The target is an ABM domain-containing protein from Strophariaceae.

Target sequence: MPIHEIIMFNASEAFATDPAGTLKPAAEFFSKTGGCLGVWGGIAEEEKTGYIVIAWETFEHHQAIMDAPGYPGTTGLAPVFAGETKKVYHVELTESPDEALSMPTTEILSMSLKKNKTRADLAGALDILTARLTAEEGCSNTYAWGQTREDPNRTVYLFLGWESTKRHFAIVGQRSYSDDILNLFSQVDIKMLHIGFNKVV

Starting minibinder sequence: MRSRFKRLLDELFEEFEREVEKAFKNGPADVKTIREIAEEVAADLSPDERDAVMFYFSPEIYFFEKNGGEFDFEEFR

The two are predicted to dock like this:
Amino acid sequence: MPIHEIIMFNASEAFATDPAGTLKPAAEFFSKTGGCLGVWGGIAEEEKTGYIVIAWETFEHHQAIMDAPGYPGTTGLAPVFAGETKKVYHVELTESPDEALSMPTTEILSMSLKKNKTRADLAGALDILTARLTAEEGCSNTYAWGQTREDPNRTVYLFLGWESTKRHFAIVGQRSYSDDILNLFSQVDIKMLHIGFNKVV
Amino acid sequence: MRSRFKRLLDELFEEFEREVEKAFKNGPADVKTIREIAEEVAADLSPDERDAVMFYFSPEIYFFEKNGGEFDFEEFR
Repeated sequence: MPIHEIIMFNASEAFATDPAGTLKPAAEFFSKTGGCLGVWGGIAEEEKTGYIVIAWETFEHHQAIMDAPGYPGTTGLAPVFAGETKKVYHVELTESPDEALSMPTTEILSMSLKKNKTRADLAGALDILTARLTAEEGCSNTYAWGQTREDPNRTVYLFLGWESTKRHFAIVGQRSYSDDILNLFSQVDIKMLHIGFNKVV
Repeated sequence: MRSRFKRLLDELFEEFEREVEKAFKNGPADVKTIREIAEEVAADLSPDERDAVMFYFSPEIYFFEKNGGEFDFEEFR
């Protein structure tokens, strides 16, 4: 299973205005990079944070780029950043996030396990809630989730696709989901964002 | 058998809607005021229930901001 790099950053004005265009230098680099399987970029609707997802065959393929002369300048990513603050995680996902990333809106959950909660507790809550959601009209048929390599016992990401943010909220706002949603919130602290991704590689 | 949390959520939505309507009768309200109302409505809940209730209020607040400060509580029903 590929590993997914997630880069979170304050977006430059150029990236906020034209994400796909601003990513062209990076797309050129990554399209020629061995082990790179795809690159997506977009802006979160809620807080105008930039997100880039890069799929790697293995972590070692990404490590090789990080170890190469000229990194990080060689990647062509500099134009997307407003300043130097960014976060980078590598997520070991349960399955491909490609469907979720291809939808008009991608829901990303950044989750932190609560004290004395386990991956198994979270898995149980997600299997109940998310299996119901993927059956709804306007939701992707699949979802992907997993821990980060950087903080594997605490930090978890989830990708789910929607026709729109409005459709997502209309579905989860139904009271029939409320017990399952409460159950999820009992396992993790959650930050939820919605991103329209542009696939550039 | 009716869920306790489902009943609680319905009651809190009714309270939230009433307080928002009251705020608008006193003039234009901003998103900060609406968020404060949501937090007050959820204030006495356990931490997990409060987080879940605030999640349920977040679409209302989000679309309030996107709709230029107008609420449409029926849009999500």

The structures and binding effects described here are a computer model's plausible estimates, and none has been measured.

## Mutant 1

Q: What does the replacement K6R do in the binder's first helix?

A: It is predicted to be beneficial, and the mutant becomes the parent sequence, the one later replacements are made in. Both side chains lie against target R175, while binder F76 gains contact with target F169. Arginine's flat guanidinium group may stack better against another arginine, though the contacts do not establish this.

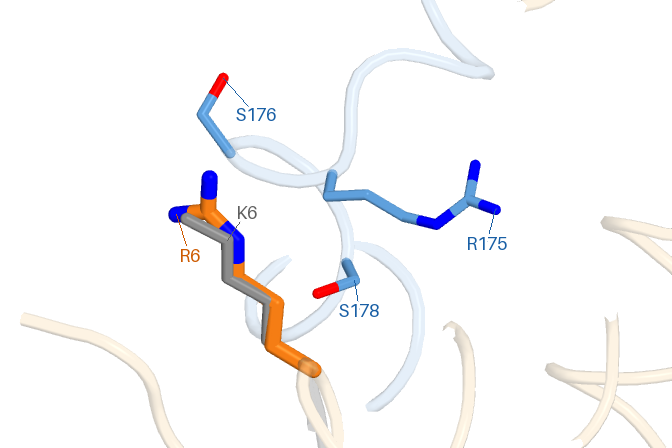
K6R near target R175, S176 and S178, with the old side chain gray, the new one orange and target residues blue. Each close-up shows one of several predicted models, with close polar atoms joined by dashes; the discussion ignores those that don't recur across predictions.

## Mutant 2

Q: What happens with I34L in the binder's second helix and P59A in its third?

A: The pair is predicted to be beneficial, and both join the parent sequence. Position 34 has no lasting target contact either way, and alanine touches target F169 as proline did. Binder F55 now reaches F169 too, and binder Y56 and Y62 gain hydrogen bonds to the target backbone, although Y62 leaves target E45. Removing proline may relax the helix, but neither replacement is tested alone.

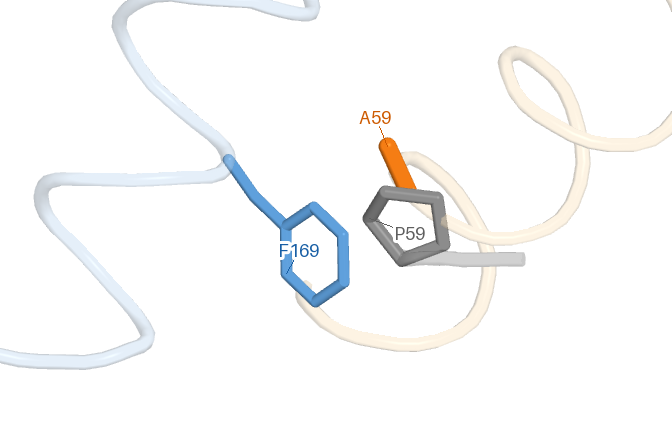
P59A beside target F169.

## Mutant 3

Q: How does the third helix respond to A52R with F55H?

A: The prediction is strongly deleterious, so the parent sequence stays. Binder A52 rested on target L182, and F55 covered a hydrophobic patch of target F169, V172, I181, F185 and M192. The mutant cannot be placed reliably on the target. A bulky charge and a polar ring plausibly both suit this oily surface poorly.

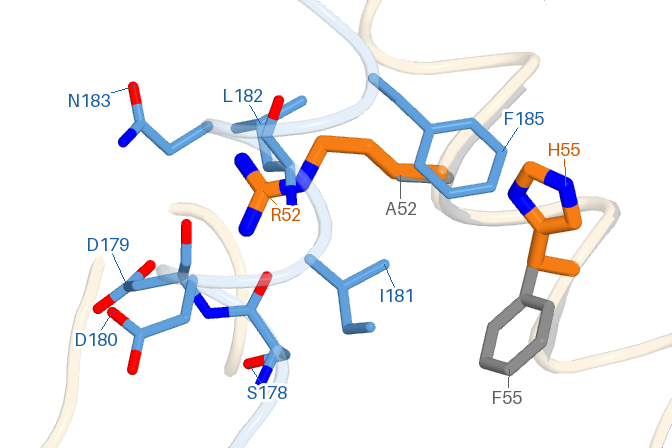
F55H and A52R laid onto the parent's pose, near target I181, L182 and F185.

## Mutant 4

Q: What follows from D51V and Y56W in the same helix?

A: Together they are predicted to be strongly deleterious and are dropped. Binder D51 formed a salt bridge with target K114, while Y56 hydrogen-bonded to the backbone of target V172, Q174 and S178. No dependable binding mode emerges. Valine cannot pair with lysine, and tryptophan may crowd the tyrosine's site.

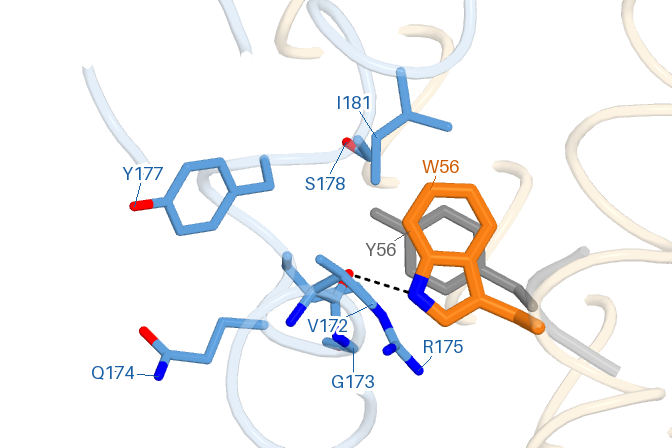
Y56W near target V172, G173, Q174, S178 and I181.

## Mutant 5

Q: How does the binder fare with E49Y and Y56S?

A: This combination is predicted to be deleterious and is not kept. Tyrosine at 49 touches target L182 just as glutamate did. Serine at 56 loses the old hydrogen bonds and the packing against target G173, S178 and I181, and binder F55 loses target F169. Serine is probably too short to fill the site.

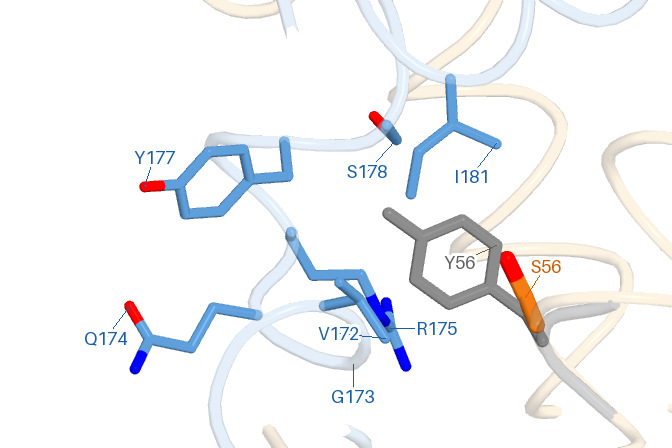
Y56S near target V172, G173, S178 and I181.

## Mutant 6

Q: What does reversing a charge with E49R do?

A: It is predicted to be neutral, leaving the parent sequence unchanged. Arginine lies against target L182 as glutamate did. The contact probably uses the hydrocarbon stem both side chains share, with little regard for the charge at the tip.

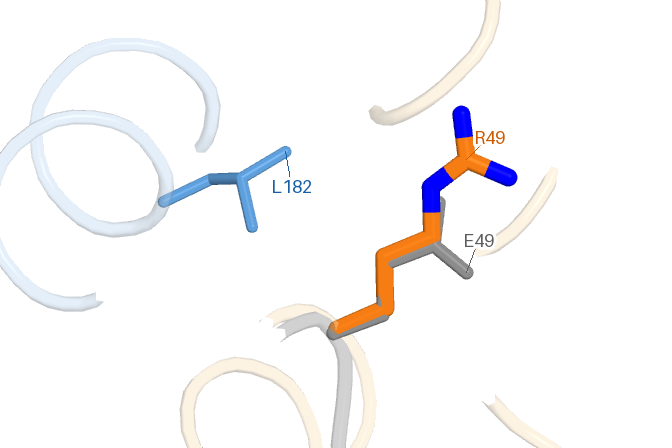
E49R beside target L182.

## Mutant 7

Q: What comes of combining L9F, E49I and A59R?

A: A strongly deleterious effect is predicted, and none is retained. Binder F9 keeps leucine's contact with target R175, but I49 only grazes target L182. Binder R59 reaches target G173 and hydrogen-bonds to the backbone of target F169, while binder Y56 and Y62 each lose a hydrogen bond. The long arginine may displace its neighbours, so new contacts need not mean progress.

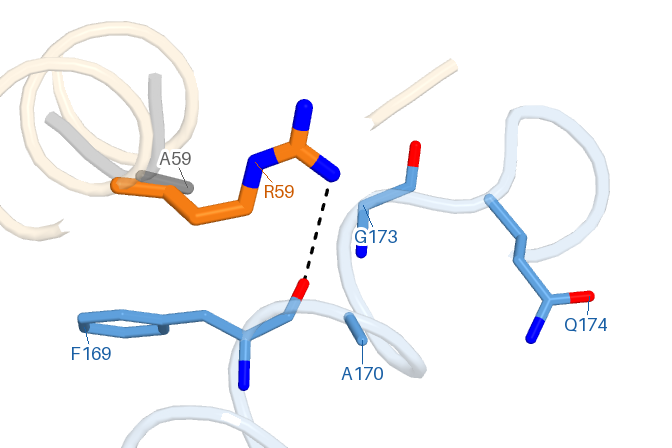
A59R near target F169, A170 and G173.

## Mutant 8

Q: What is the effect of Y56M alone?

A: The replacement is predicted to be neutral and is not adopted here. Methionine gives up tyrosine's backbone hydrogen bonds but still packs against target G173, S178 and I181. Binder A52 gains target F185 as binder F55 loses target F169. Those hydrogen bonds therefore seem dispensable when a flexible side chain fills the space.

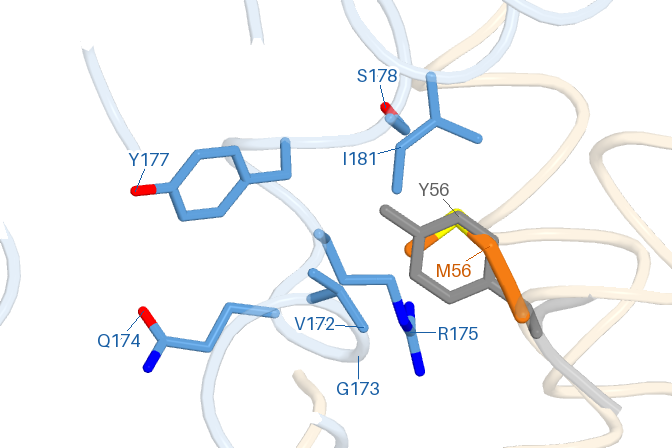
Y56M near target G173, S178 and I181.

## Mutant 9

Q: How do E49L, D51K and Y56L act together?

A: They are predicted to be strongly deleterious, and the parent sequence stands. The model finds no trustworthy pose. Lysine at 51 would face target K114 with a like charge, and branched leucine may fit position 56 less well than methionine, but their shares cannot be separated from that of E49L.

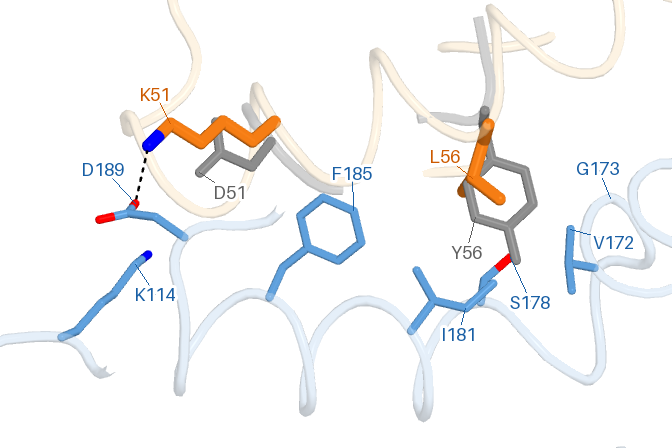
Y56L and D51K near target K114, G173, S178, I181 and D189.

## Mutant 10

Q: What about R6E together with F76H in the binder's tail?

A: Neutral is the prediction, and neither is carried forward. Glutamate still lies against target R175, while histidine loses the hydrogen bond that F76's backbone made to that residue. Position 6 evidently accepts either charge, unless a gain there hides a loss in the tail.

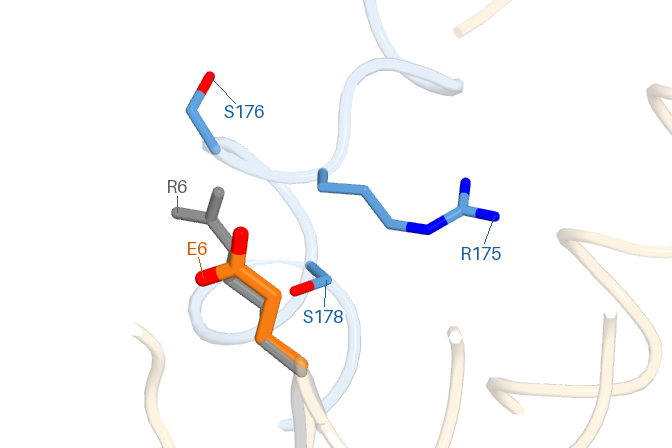
R6E near target R175, S176 and S178.

## Mutant 11

Q: What results from S3K, A59E and F76Y?

A: The set is predicted to be strongly deleterious and is discarded. Near the binder's N-terminus, K3 loses serine's hydrogen bond to target D179, and in the tail Y76 only brushes target G173 and R175. Binder E59 still touches target F169, but binder Y56 and Y62 lose the same hydrogen bonds as in mutant 7. This hints that long, charged side chains at 59 disturb the fit.

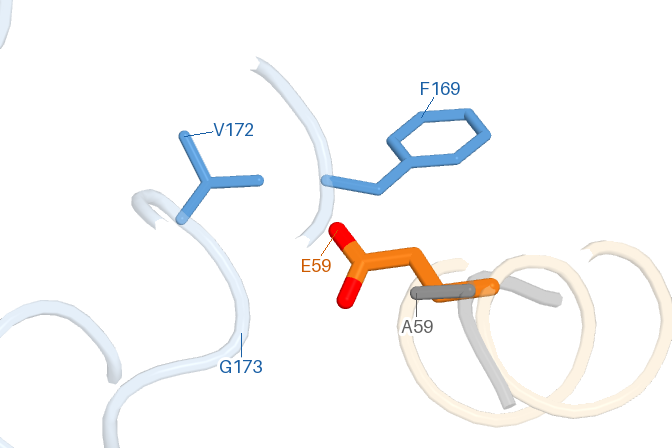
A59E near target F169, V172 and G173.

## Mutant 12

Q: Where do E49V, D51Y and F76M lead?

A: They are predicted to be strongly deleterious, so the parent sequence remains. Binder Y51 keeps target F185 and gains packing and a backbone hydrogen bond with target I190, but forfeits the K114 salt bridge. Binder V49 scarcely reaches target L182, and M76 makes no lasting contact. The losses apparently outweigh the new contacts.

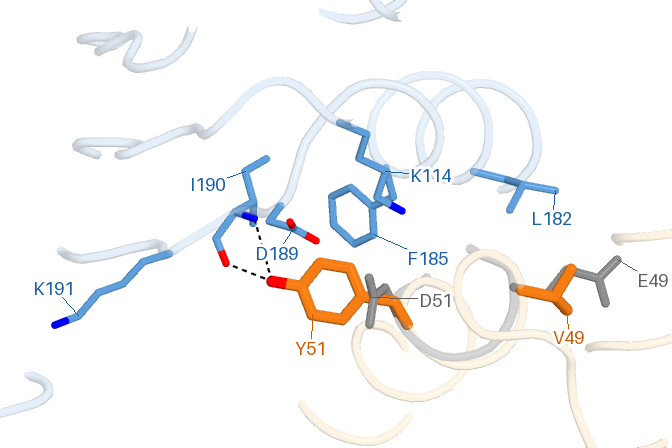
D51Y and E49V near target K114, L182, F185 and I190.

## Mutant 13

Q: What happens with Y56H, F63K and R77M?

A: The predicted effect is strongly deleterious, and all are left behind. Binder F63 lay across target K166, F169 and A170, whereas lysine holds none of them, perhaps repelled by K166. Binder H56 loses target I181 and the backbone hydrogen bonds. M77, the binder's last residue, settles against target R175, seemingly too little to compensate.

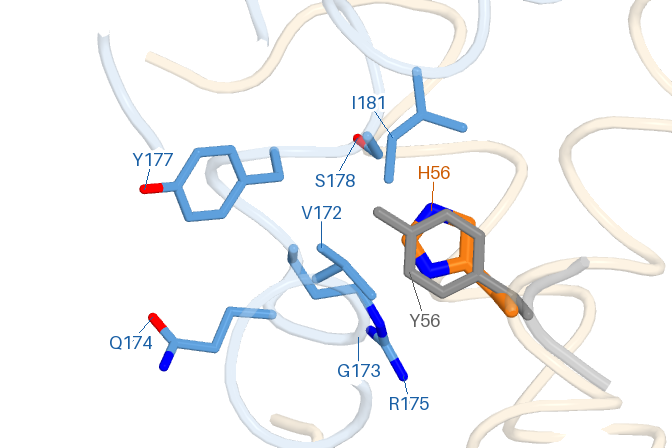
Y56H near target G173, S178 and I181.

## Mutant 14

Q: What do the aromatic replacements D48Y and D51W do?

A: This pair is predicted to be strongly deleterious and is rejected. Both binder aspartates formed salt bridges with target K114, and the mutant has no credible placement. Large neutral rings remove that charge pairing and may also crowd this end of the third helix.

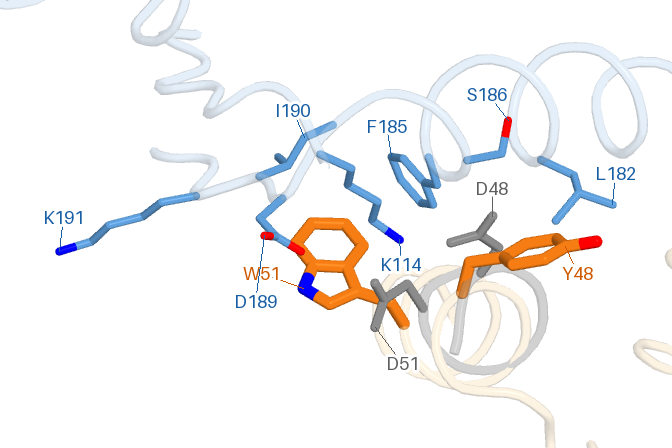
D48Y and D51W near target K114, F185, S186 and D189.

## Mutant 15

Q: How does the binder take S3V, Y62T and F76H?

A: The trio is predicted to be strongly deleterious, and the parent sequence is retained. Binder V3 cannot hydrogen-bond to target D179. Binder T62 keeps target F169 but loses tyrosine's contacts with target T165 and K166. Binder H76 hydrogen-bonds to target R175 through its backbone and appeared in a neutral mutant earlier, so the other two replacements are likelier causes.

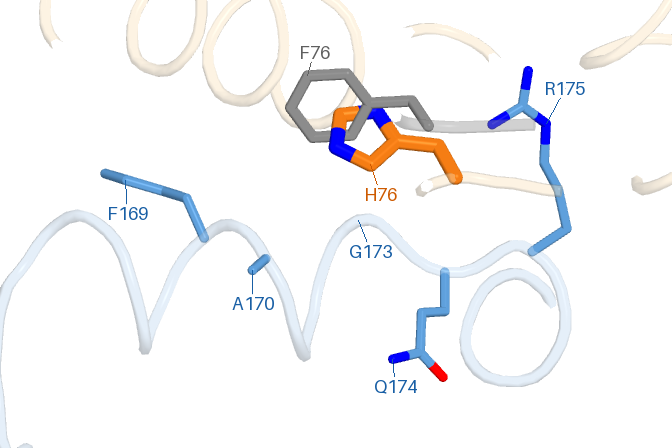
F76H near target G173 and R175.

## Mutant 16

Q: What is the outcome of F5L, Y56F and Y62F?

A: Although chemically conservative, they are predicted to be strongly deleterious and are not kept. No reliable pose is found. Binder F5 packed against target S178 and L182, and both tyrosines hydrogen-bonded to the target backbone. Lost hydroxyls may matter, but methionine manages without one at 56, so the cause remains uncertain.

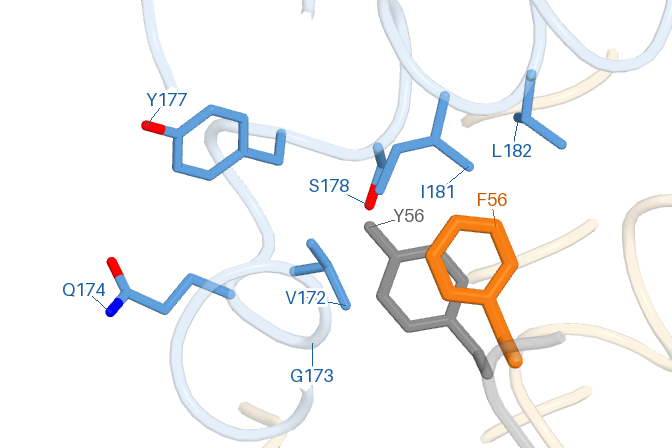
Y56F near target V172, G173, S178 and I181.

## Mutant 17

Q: What does Y56M do alongside K66E and R77E?

A: The combination is predicted to be beneficial and becomes the parent sequence. Binder M56 now rests only on target G173, while E66 and E77 just graze target K166 and R175 respectively. These contacts explain little. Since Y56M alone was neutral, swapping positive for negative charges near those basic target residues may help, though neither swap is isolated.

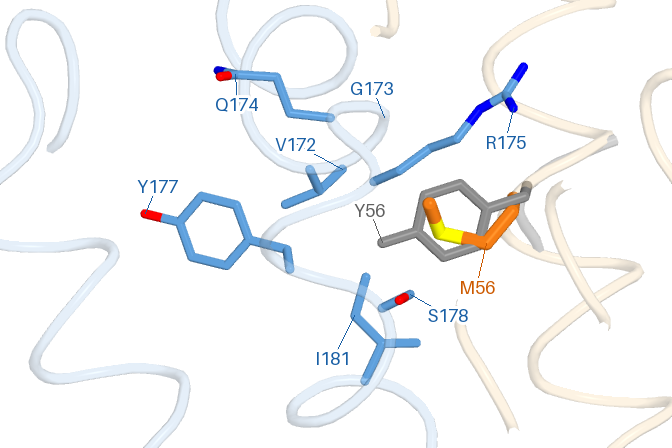
Y56M near target G173, S178 and I181.

## What the target wants

Mutant 17 is the best design, carrying K6R, I34L, Y56M, P59A, K66E and R77E. It is predicted to bind far better than the starting sequence, with a confidently modelled interface.

Final sequence: MRSRFRRLLDELFEEFEREVEKAFKNGPADVKTLREIAEEVAADLSPDERDAVMFMFSAEIYFFEENGGEFDFEEFE

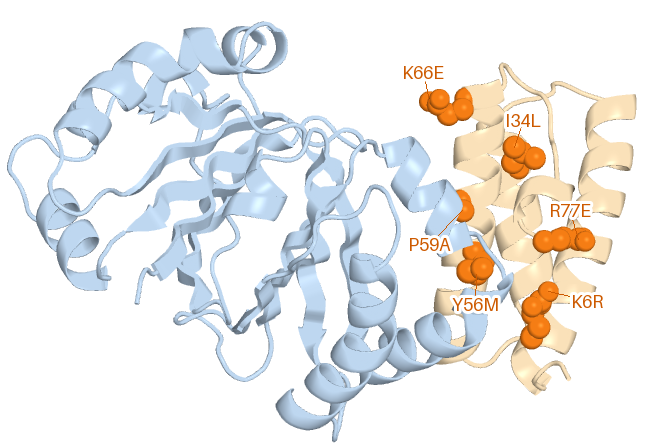
The final complex, with the target pale blue, the binder pale orange and side chains that differ from the start as orange spheres.

The predictions favor a third helix that covers the target's hydrophobic surface, with small alanines at binder positions 52 and 59, aromatic F55 over target V172, I181, F185 and M192, and Y62 and F63 against target K166 and F169. Position 56 accepts tyrosine or methionine, while position 49 tolerates a long side chain of either charge.

Around that core, they favor keeping binder D48 and D51 near target K114, although only D48 retains its salt bridge in the final design. Binder S3 hydrogen-bonds to target D179, F5 covers target L182, and R6, D10, F13 and the F76 backbone surround target R175. Glutamates at 66 and 77 appear to suit the nearby positive charges.

The predictions disfavor long, charged side chains at 52 and 59, loss of the aspartates, and smaller or more polar substitutes for the core aromatics at 55, 62 and 63. These cautions all come from combined replacements, so the contribution of each position remains an inference.